Designing a minibinder for a Streptomyces helix-turn-helix protein

The target is a helix-turn-helix domain containing protein from Streptomyces acidiscabies.

Target sequence: MTLDQVARQAGVGIGTLYRHFPSREALVEALYREEVEQLCASVDTLLAQLRPDLALRSWMDHFADYVEAKREMGDALRALIDTGVVTAATSRERLAGALRHLLAAGAADGTLRADLRAEDMVTAVVGMVSATAIAGGREQLGRLFDLMLDAARGRVGEHGT

Starting binder: SANERALMRLNAEMRVLFKAYEAVQRDRRAARARGASEEEMEEIEEDLRGLRKMRKKMRKQRKRLEKAIEDDPDDPLAELRLKVFRNYLKGV

The predicted pose of the binder on its target:
């Protein structure tokens, strides 16, 4: 949902918003950036509440929500990429950085393998979300995330859930 | 879930709105400092009123989504999910 749509639902004219965002692209970029930051910020909250392996599994669900939200931005996001305002590599770098923190915690407490690469994890999750958008939906994605968690632990069932 | 995706988007929208609101507050201080006309000051105040009205509507919608997540009988992690979303907006 765009800020334009939120303004209409709230009964506020879109002109009020445009005084503070010079273009539709600026609004989309701002929303995209905040969704990335929300996903990154979730790592600390999850680690405060869960063992790192379970935090990773929960984070994958948040990541799937992020990917779906990015898909909904569609053409506007593509325009930002084409103009150089947002790059796919920049988003992946930010996400990989947050995930390295999570993976480091898991390696330190032994709930996750120490040889995991955050960049591979981001690529795998993006790929799995894309592949299940048409063929099997969210239930299949959950099963794939469970398999990925098992692989990230390195031993079946050793760490529980 | 659909409710979590909606809340993620609403959280992003609320933070973007908050940043716009802060920018207008800075504009108000600057306009006062340079002695802006009553007409310019009223335009700025109208913008602030509009942004506050939007924030009020968004807060109502957020409470509805949070309640829907909290009331889901099949989600044993509802409190944790809500904590994640709430911590992101702390101060907004």
């Amino acid at each position: 949902m765009t800020l334009d749509q939120v303004a209409r639902q709230a009964g506020v004219g879109i002109g009020t918003l445009y005084r503070h965002f010079p273009s539709r692209e600026a609004l989309v970029e701002a929303l995209y950036r905040e969704e990335v930051e929300q996903l990154c910020a979730s790592v600390d909250t999850l680690l405060a509440q869960l063992r790192p392996d379970l935090a990773l599994r929960s984070w994958m669900d948040h990541f799937a929500d992020y990917v779906e939200a990015k898909r909904e931005m569609g053409d506007a996001l593509r325009a930002l990429i084409d103009t150089g305002v947002v790059t796919a590599a920049t988003s992946r770098e930010r996400l990989a950085g947050a995930l390295r923190h999570l993976l480091a915690a898991g390696a330190a407490d032994g709930t996750l393998r120490a040889d995991l690469r955050a960049e591979d994890m981001v690529t795998a999750v993006v790929g799995m979300v894309s592949a299940t958008a048409i063929a099997g939906g969210r239930e299949q994605l959950g099963r794939l995330f469970d398999l990925m968690l098992d692989a990230a632990r390195g031993r079946v069932g050793e760490h529980g859930t | 879930s659909a409710n979590e995706r909606a809340l993620m988007r609403l959280n992003a929208e609320m933070r973007v709105l908050f940043k716009a609101y802060e920018a207008v507050q800075r504009d108000r201080r600057a306009a006062r400092a340079r002695g802006a006309s009553e007409e310019e000051m009223e335009e700025i105040e109208e913008d602030l009123r509009g942004l506050r009205k939007m924030r009020k509507k968004m807060r109502k919608q957020r409470k509805r989504l949070e309640k829907a997540i909290e009331d889901d009988p099949d989600d044993p992690l509802a409190e944790l999910r809500l904590k994640v979303f709430r911590n992101y907006l702390k101060g907004v």

All structures and outcomes here are computed, not measured, so the predicted effects on binding may be mistaken.

With the starting binder as the parent, what happens on changing aspartate 27 to serine and asparagine 87 to leucine?

Prediction: The modelled interface deteriorates sharply, so the parent stays. Binder Asp27, in helix 1, only grazes target His20, while Asn87, in helix 3, hydrogen bonds to target Thr45. A leucine side chain cannot make that bond, which may matter, but the mutant has no reliable placement and neither swap is tested alone.

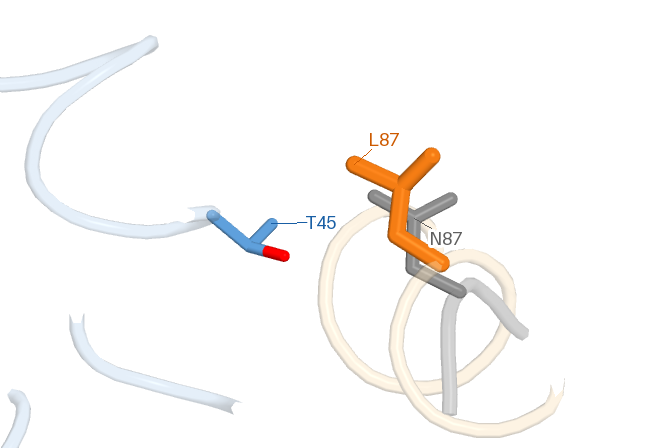
Asparagine 87 to leucine, overlaid on the parent's pose near target Thr45, with the old side chain gray, the new one orange and the target blue. Only one of the repeated predictions is pictured each time, with dashes for its possible hydrogen bonds; a bond that most other predictions lack is treated as absent in the text.

How does the binder respond to changing arginine 9 to lysine and methionine 54 to leucine?

Prediction: Conservative as both swaps look, the modelled interface deteriorates greatly. In the parent, Arg9 of helix 1 forms salt bridges with target Glu35 and Glu72 and bonds to the Ala69 backbone. Binder Met54, in helix 2, nestles among target Val6, Ala7, Val12 and Leu17. The mutant's position is too uncertain to show what goes missing.

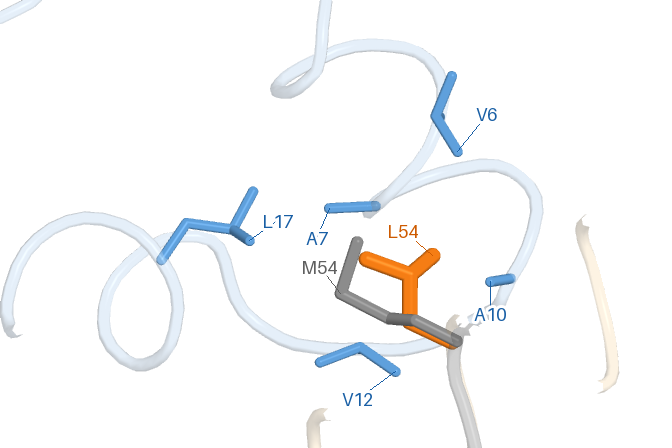
Methionine 54 to leucine, overlaid on the parent's pose among target Val6, Ala7, Val12 and Leu17.

What follows from a single swap in helix 2, glycine 50 to lysine?

Prediction: The modelled interface deteriorates severely, and no dependable arrangement emerges. Binder Gly50 lies just within reach of target Val12, so there may be too little room for a long, charged side chain.

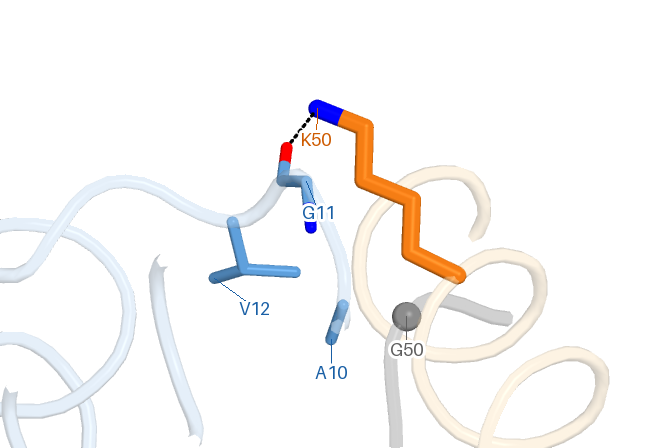
Glycine 50 to lysine beside target Ala10, Gly11 and Val12.

What about leucine 7 to methionine with tyrosine 88 to leucine?

Prediction: There is a large deterioration in the modelled interface. Binder Leu7, in helix 1, has no lasting target contact. Tyr88, in helix 3, hydrogen bonds to both the backbone and side chain of target Glu34 and rests against Glu37 and Gln38. Losing its ring and hydroxyl is the likelier cause, although the paired swaps and an uncertain complex leave that unproven.

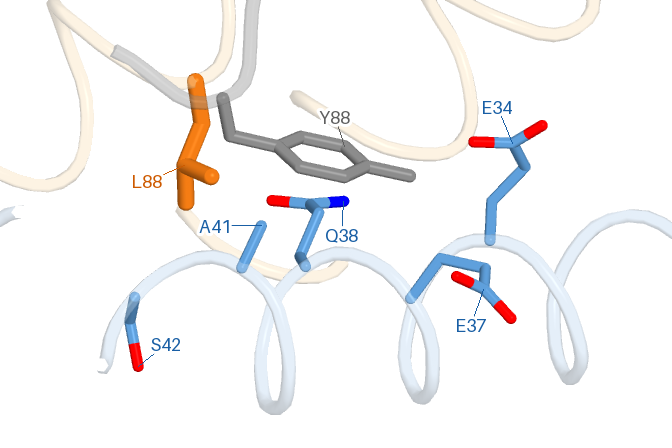
Tyrosine 88 to leucine near target Glu34, Glu37 and Gln38.

How does a mutant fare with glutamate 13 to histidine, methionine 54 to alanine and phenylalanine 85 to alanine?

Prediction: The modelled interface holds about steady, and the parent is retained. In helix 1, Glu13 touches target Leu3 and Leu31, whereas histidine meets Val6, Ala10 and Leu31 and bonds to the Val6 backbone. Binder Ala54 keeps only target Val12 from methionine's patch, and Ala85, in helix 3, gives up a faint contact with target Gln38. Gains and losses may cancel.

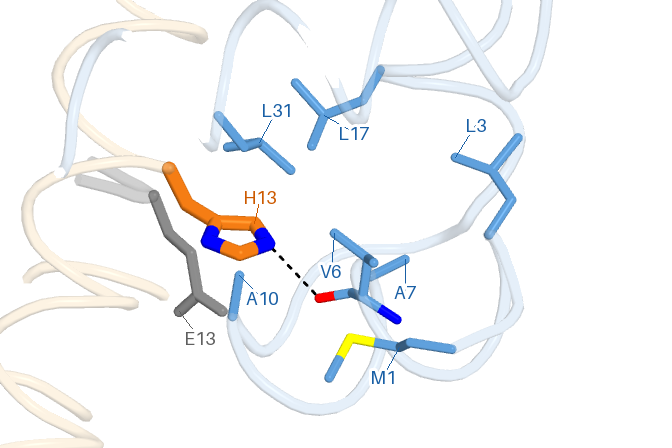
Glutamate 13 to histidine among target Leu3, Val6, Ala10 and Leu31.

What is the effect of arginine 9 to tyrosine plus lysine 53 to isoleucine?

Prediction: The modelled interface deteriorates heavily. Tyrosine lacks the charge that pairs binder Arg9 with target Glu35 and Glu72, and isoleucine puts a branched side chain where Lys53, in helix 2, lies against target Val12. Either could contribute, but the mutant cannot be placed well enough to tell.

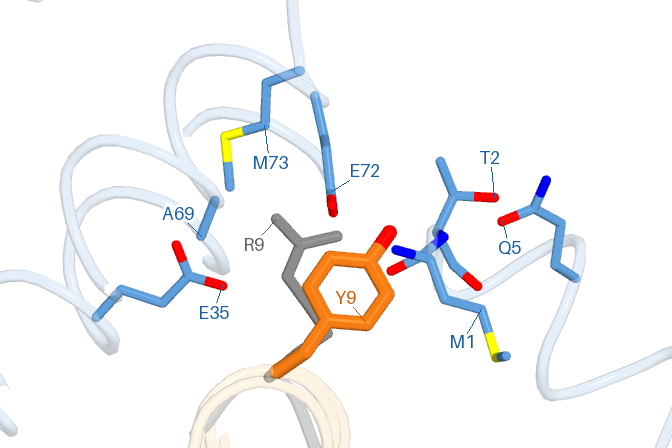
Arginine 9 to tyrosine, overlaid on the parent's pose near target Glu35, Ala69 and Glu72.

Where do two helix 1 swaps, arginine 5 to tyrosine and glutamate 13 to glutamine, lead?

Prediction: The modelled interface improves, and this mutant becomes the parent. Binder Arg5 touches target Asp65 and Glu68 but sits near the like charge of Arg138. Tyrosine keeps those contacts, removes the likely repulsion and hydrogen bonds to target Glu72. Binder Gln13 still meets target Leu3 and Leu31 and adds a bond to the Met1 backbone. Together these gains appear to outweigh the lost bond between binder Arg9 and target Ala69.

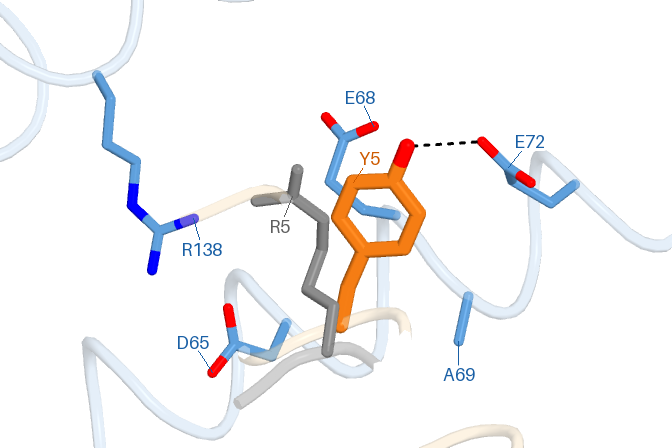
Arginine 5 to tyrosine with target Asp65, Glu68, Glu72 and Arg138.

What comes of tyrosine 5 to arginine, methionine 8 to arginine and glutamine 13 to arginine?

Prediction: The modelled interface deteriorates steeply. Binder Arg5 forms a salt bridge with target Glu68, but loses the Glu72 bond and again approaches Arg138. In helix 1, Arg8 keeps its backbone bond to target Gln38 but loses methionine's packing against Gln38 and Tyr66. Binder Arg13 retains target Met1 and Leu31 but leaves Leu3. Repulsion and poorer packing plausibly share the blame.

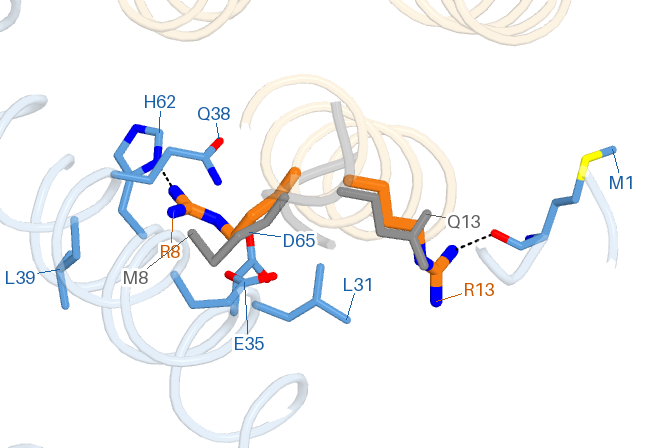
Methionine 8 to arginine and glutamine 13 to arginine, with target Met1, Leu31, Gln38 and Asp65.

What does lysine 57 to valine do in helix 2?

Prediction: This swap improves the modelled interface and is carried forward. Binder Lys57 lies against target Gln9 and Ala10, and valine keeps both while also reaching Val6. A compact nonpolar side chain seems to suit this largely hydrophobic patch, even though binder Asp47 loses touch with target Thr16.

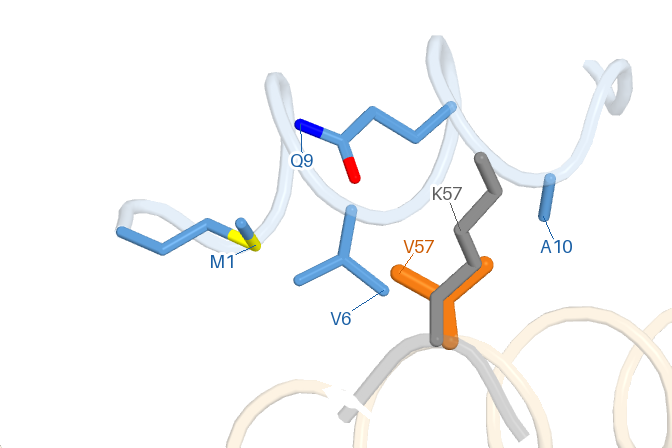
Lysine 57 to valine beside target Val6, Gln9 and Ala10.

How does the new parent take tyrosine 5 to arginine, arginine 81 to phenylalanine and leucine 89 to methionine?

Prediction: The modelled interface deteriorates drastically, leaving no trustworthy arrangement. In the parent, Tyr5 rests on target Glu68, Ala69 and Glu72. In helix 3, Arg81 pairs with target Asp61 and touches His62, while binder Leu89 makes no consistent contact. Restoring a positive charge near target Arg138 while removing a salt bridge could explain the result.

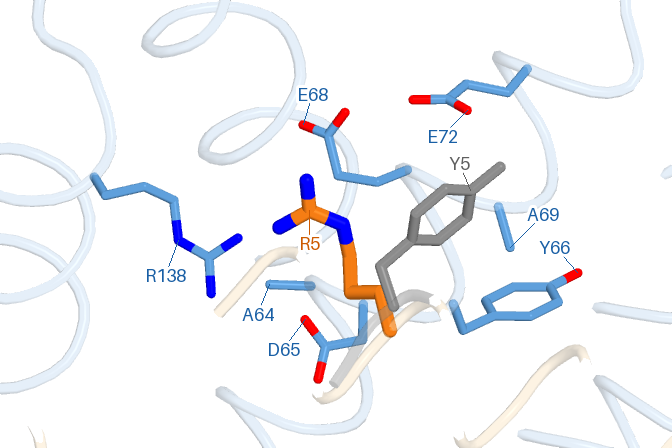
Tyrosine 5 to arginine, overlaid on the parent's pose near target Glu68, Ala69, Glu72 and Arg138.

What results from arginine 9 to lysine, methionine 54 to phenylalanine and phenylalanine 85 to arginine?

Prediction: The modelled interface is essentially unchanged, and the swaps are not kept. Binder Lys9 forms a salt bridge with target Glu72, which Arg9 only brushes in this parent. Phe54 covers methionine's patch plus target Ile14, and Arg85 turns faint contacts with target Gln38 and His62 into hydrogen bonds. The contacts do not explain why no benefit follows.

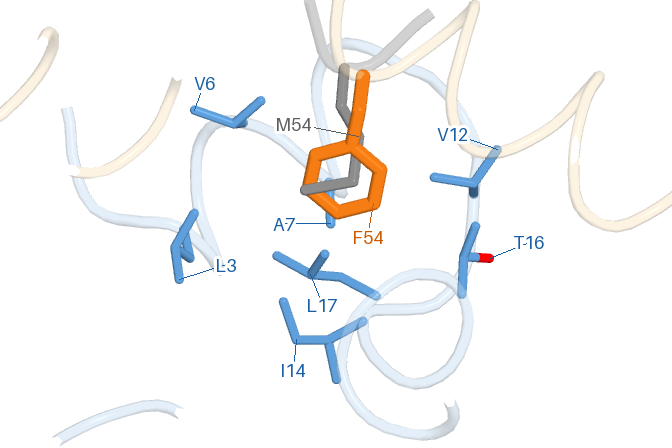
Methionine 54 to phenylalanine among target Val6, Ala7, Val12, Ile14, Thr16 and Leu17.

What if the swaps are tyrosine 5 to phenylalanine, methionine 8 to leucine and tyrosine 88 to asparagine?

Prediction: The modelled interface deteriorates. Binder Phe5 still lies on target Glu68 and Ala69, but Leu8 loses the packing on target Asp65 and Tyr66 and the backbone bond to Gln38. Binder Asn88 bonds to the target's Gln38 backbone in place of Glu34, and binder Asn11 lets go of Gln38. A thinner network around these two target residues is a reasonable explanation.

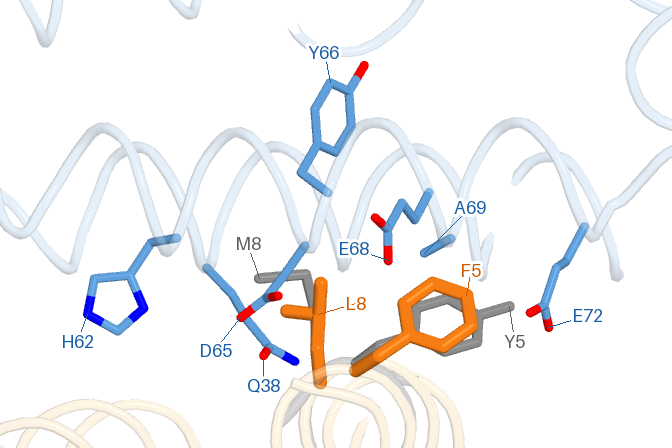
Tyrosine 5 to phenylalanine and methionine 8 to leucine, with target Gln38, Asp65, Tyr66, Glu68 and Ala69.

How does glutamine 61 to glutamate, in helix 2, turn out?

Prediction: The modelled interface stays much the same, so Gln61 remains. Both side chains lean on target Met1, and the added charge finds no new partner.

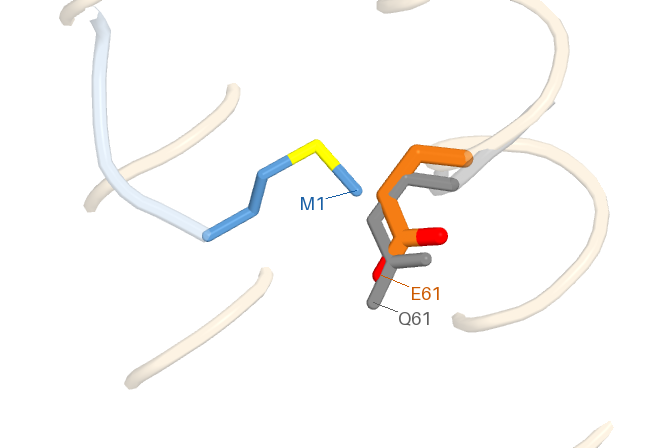
Glutamine 61 to glutamate beside target Met1.

And arginine 15 to lysine, in helix 1?

Prediction: Little changes in the modelled interface, and the parent stands. Either residue lays a long, positively charged side chain against target Glu34, which probably makes them interchangeable here.

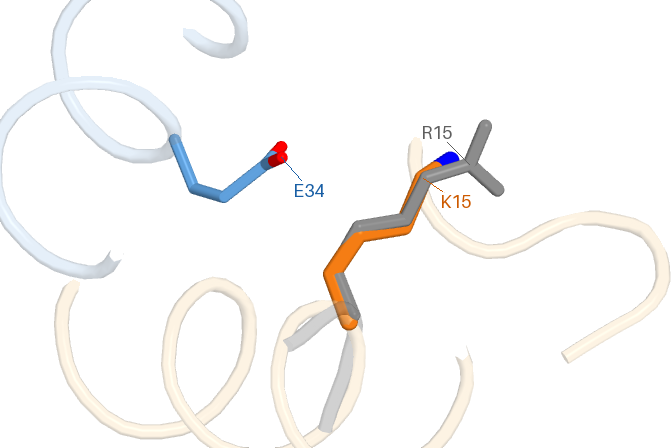
Arginine 15 to lysine beside target Glu34.

What happens with alanine 12 to serine and leucine 80 to isoleucine?

Prediction: The modelled interface remains about level, and the mutant is set aside. In helix 1, Ser12 keeps alanine's contact with target Glu34 and adds hydrogen bonds to Gln38 and the Glu35 backbone. In helix 3, Ile80 holds target Gln49 and Leu50 but loses Leu46. The new bonds may merely offset that loss, or the cost of taking a hydroxyl out of water.

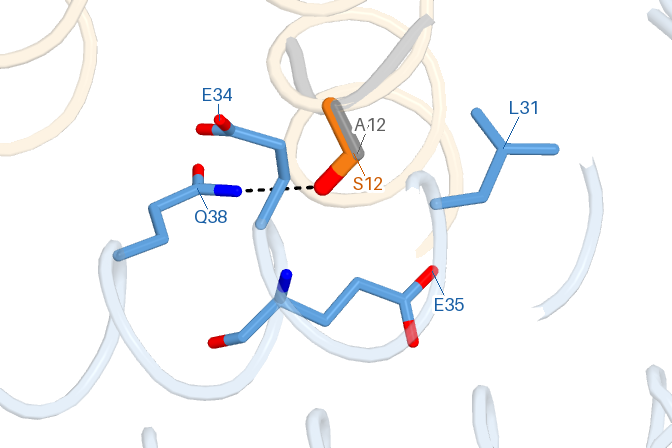
Alanine 12 to serine near target Glu34, Glu35 and Gln38.

What is the outcome of valine 16 to alanine, in helix 1?

Prediction: With this swap the modelled interface deteriorates. Binder Val16 fits against target Phe21, Ala30 and Leu31, a surface that alanine scarcely reaches. The smaller side chain probably leaves a hydrophobic site underfilled. New contacts from binder Arg9 to target Met73 and from binder Arg81 to target Asp65 do not compensate.

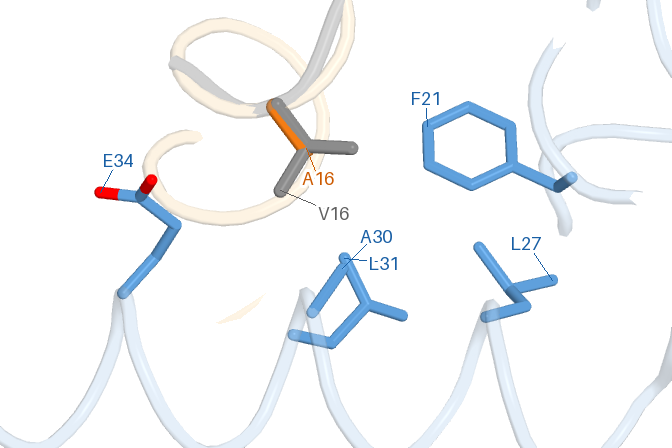
Valine 16 to alanine among target Phe21, Ala30 and Leu31.

How do arginine 15 to lysine, leucine 80 to isoleucine and arginine 81 to histidine fare together?

Prediction: The modelled interface improves, and all three swaps are kept. Binder Lys15 stays on target Glu34, and Ile80 again gives up target Leu46. His81 trades the salt bridge with target Asp61 for a hydrogen bond to Ser58, settling against Ser58 and His62. Elsewhere, binder Glu4 and Tyr5 gain bonds to target His62 and Glu35 respectively, while binder Met8 leaves target Tyr66. The other two swaps appear in earlier neutral mutants, which points toward His81, but it is never tested alone.

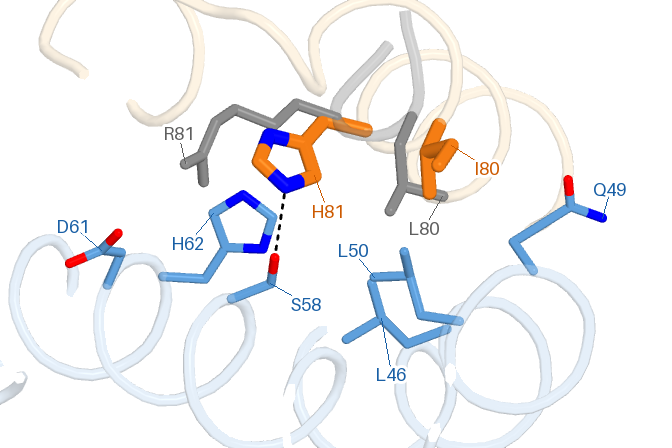
Leucine 80 to isoleucine and arginine 81 to histidine, with target Leu46, Gln49, Leu50, Ser58, Asp61 and His62.

This mutant is the best design overall, with a confidently modelled interface that improves greatly on the start. It carries Tyr5, Gln13, Lys15, Val57, Ile80 and His81.

Final binder: SANEYALMRLNAQMKVLFKAYEAVQRDRRAARARGASEEEMEEIEEDLRGLRKMRKVMRKQRKRLEKAIEDDPDDPLAEIHLKVFRNYLKGV

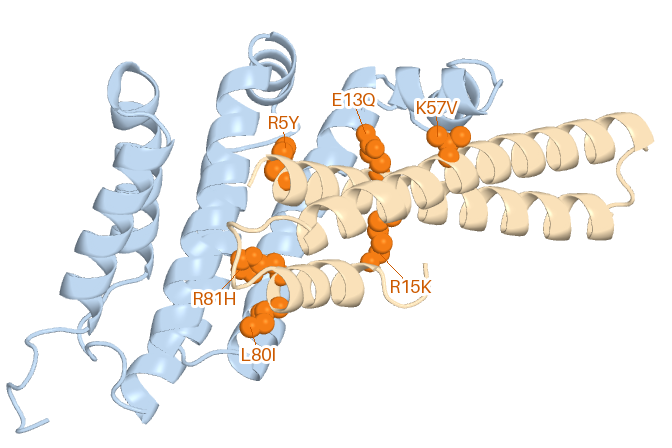
The whole final complex, with the target pale blue, the binder pale orange and the side chains that differ from the start as orange spheres.

Against this target, the predictions favor nonpolar side chains over its hydrophobic patches. These include valine at binder position 16 for target Phe21, Ala30 and Leu31, and valine at 57 for target Val6 and Ala10. Binder Met54 covers the neighboring surface, although mutants carrying alanine or phenylalanine there hold level.

On the more polar surface, the favored design has Tyr5 near target Glu35 and Asp65, Gln13 bonding to the target's Met1 backbone, and His81 against target Ser58 and His62. It preserves binder Met8, Asn11 and Tyr88 around target Glu34 and Gln38, a positive charge at binder position 9, and the bond from Asn87 to target Thr45. Support for these choices comes from contacts and combined swaps, so it is less direct.

The predictions argue most clearly against lysine in place of binder Gly50 and against shrinking Val16. More tentatively, they disfavor arginine at position 5, close to target Arg138, and replacing binder Tyr88 with a smaller side chain that gives up the bonds to target Glu34.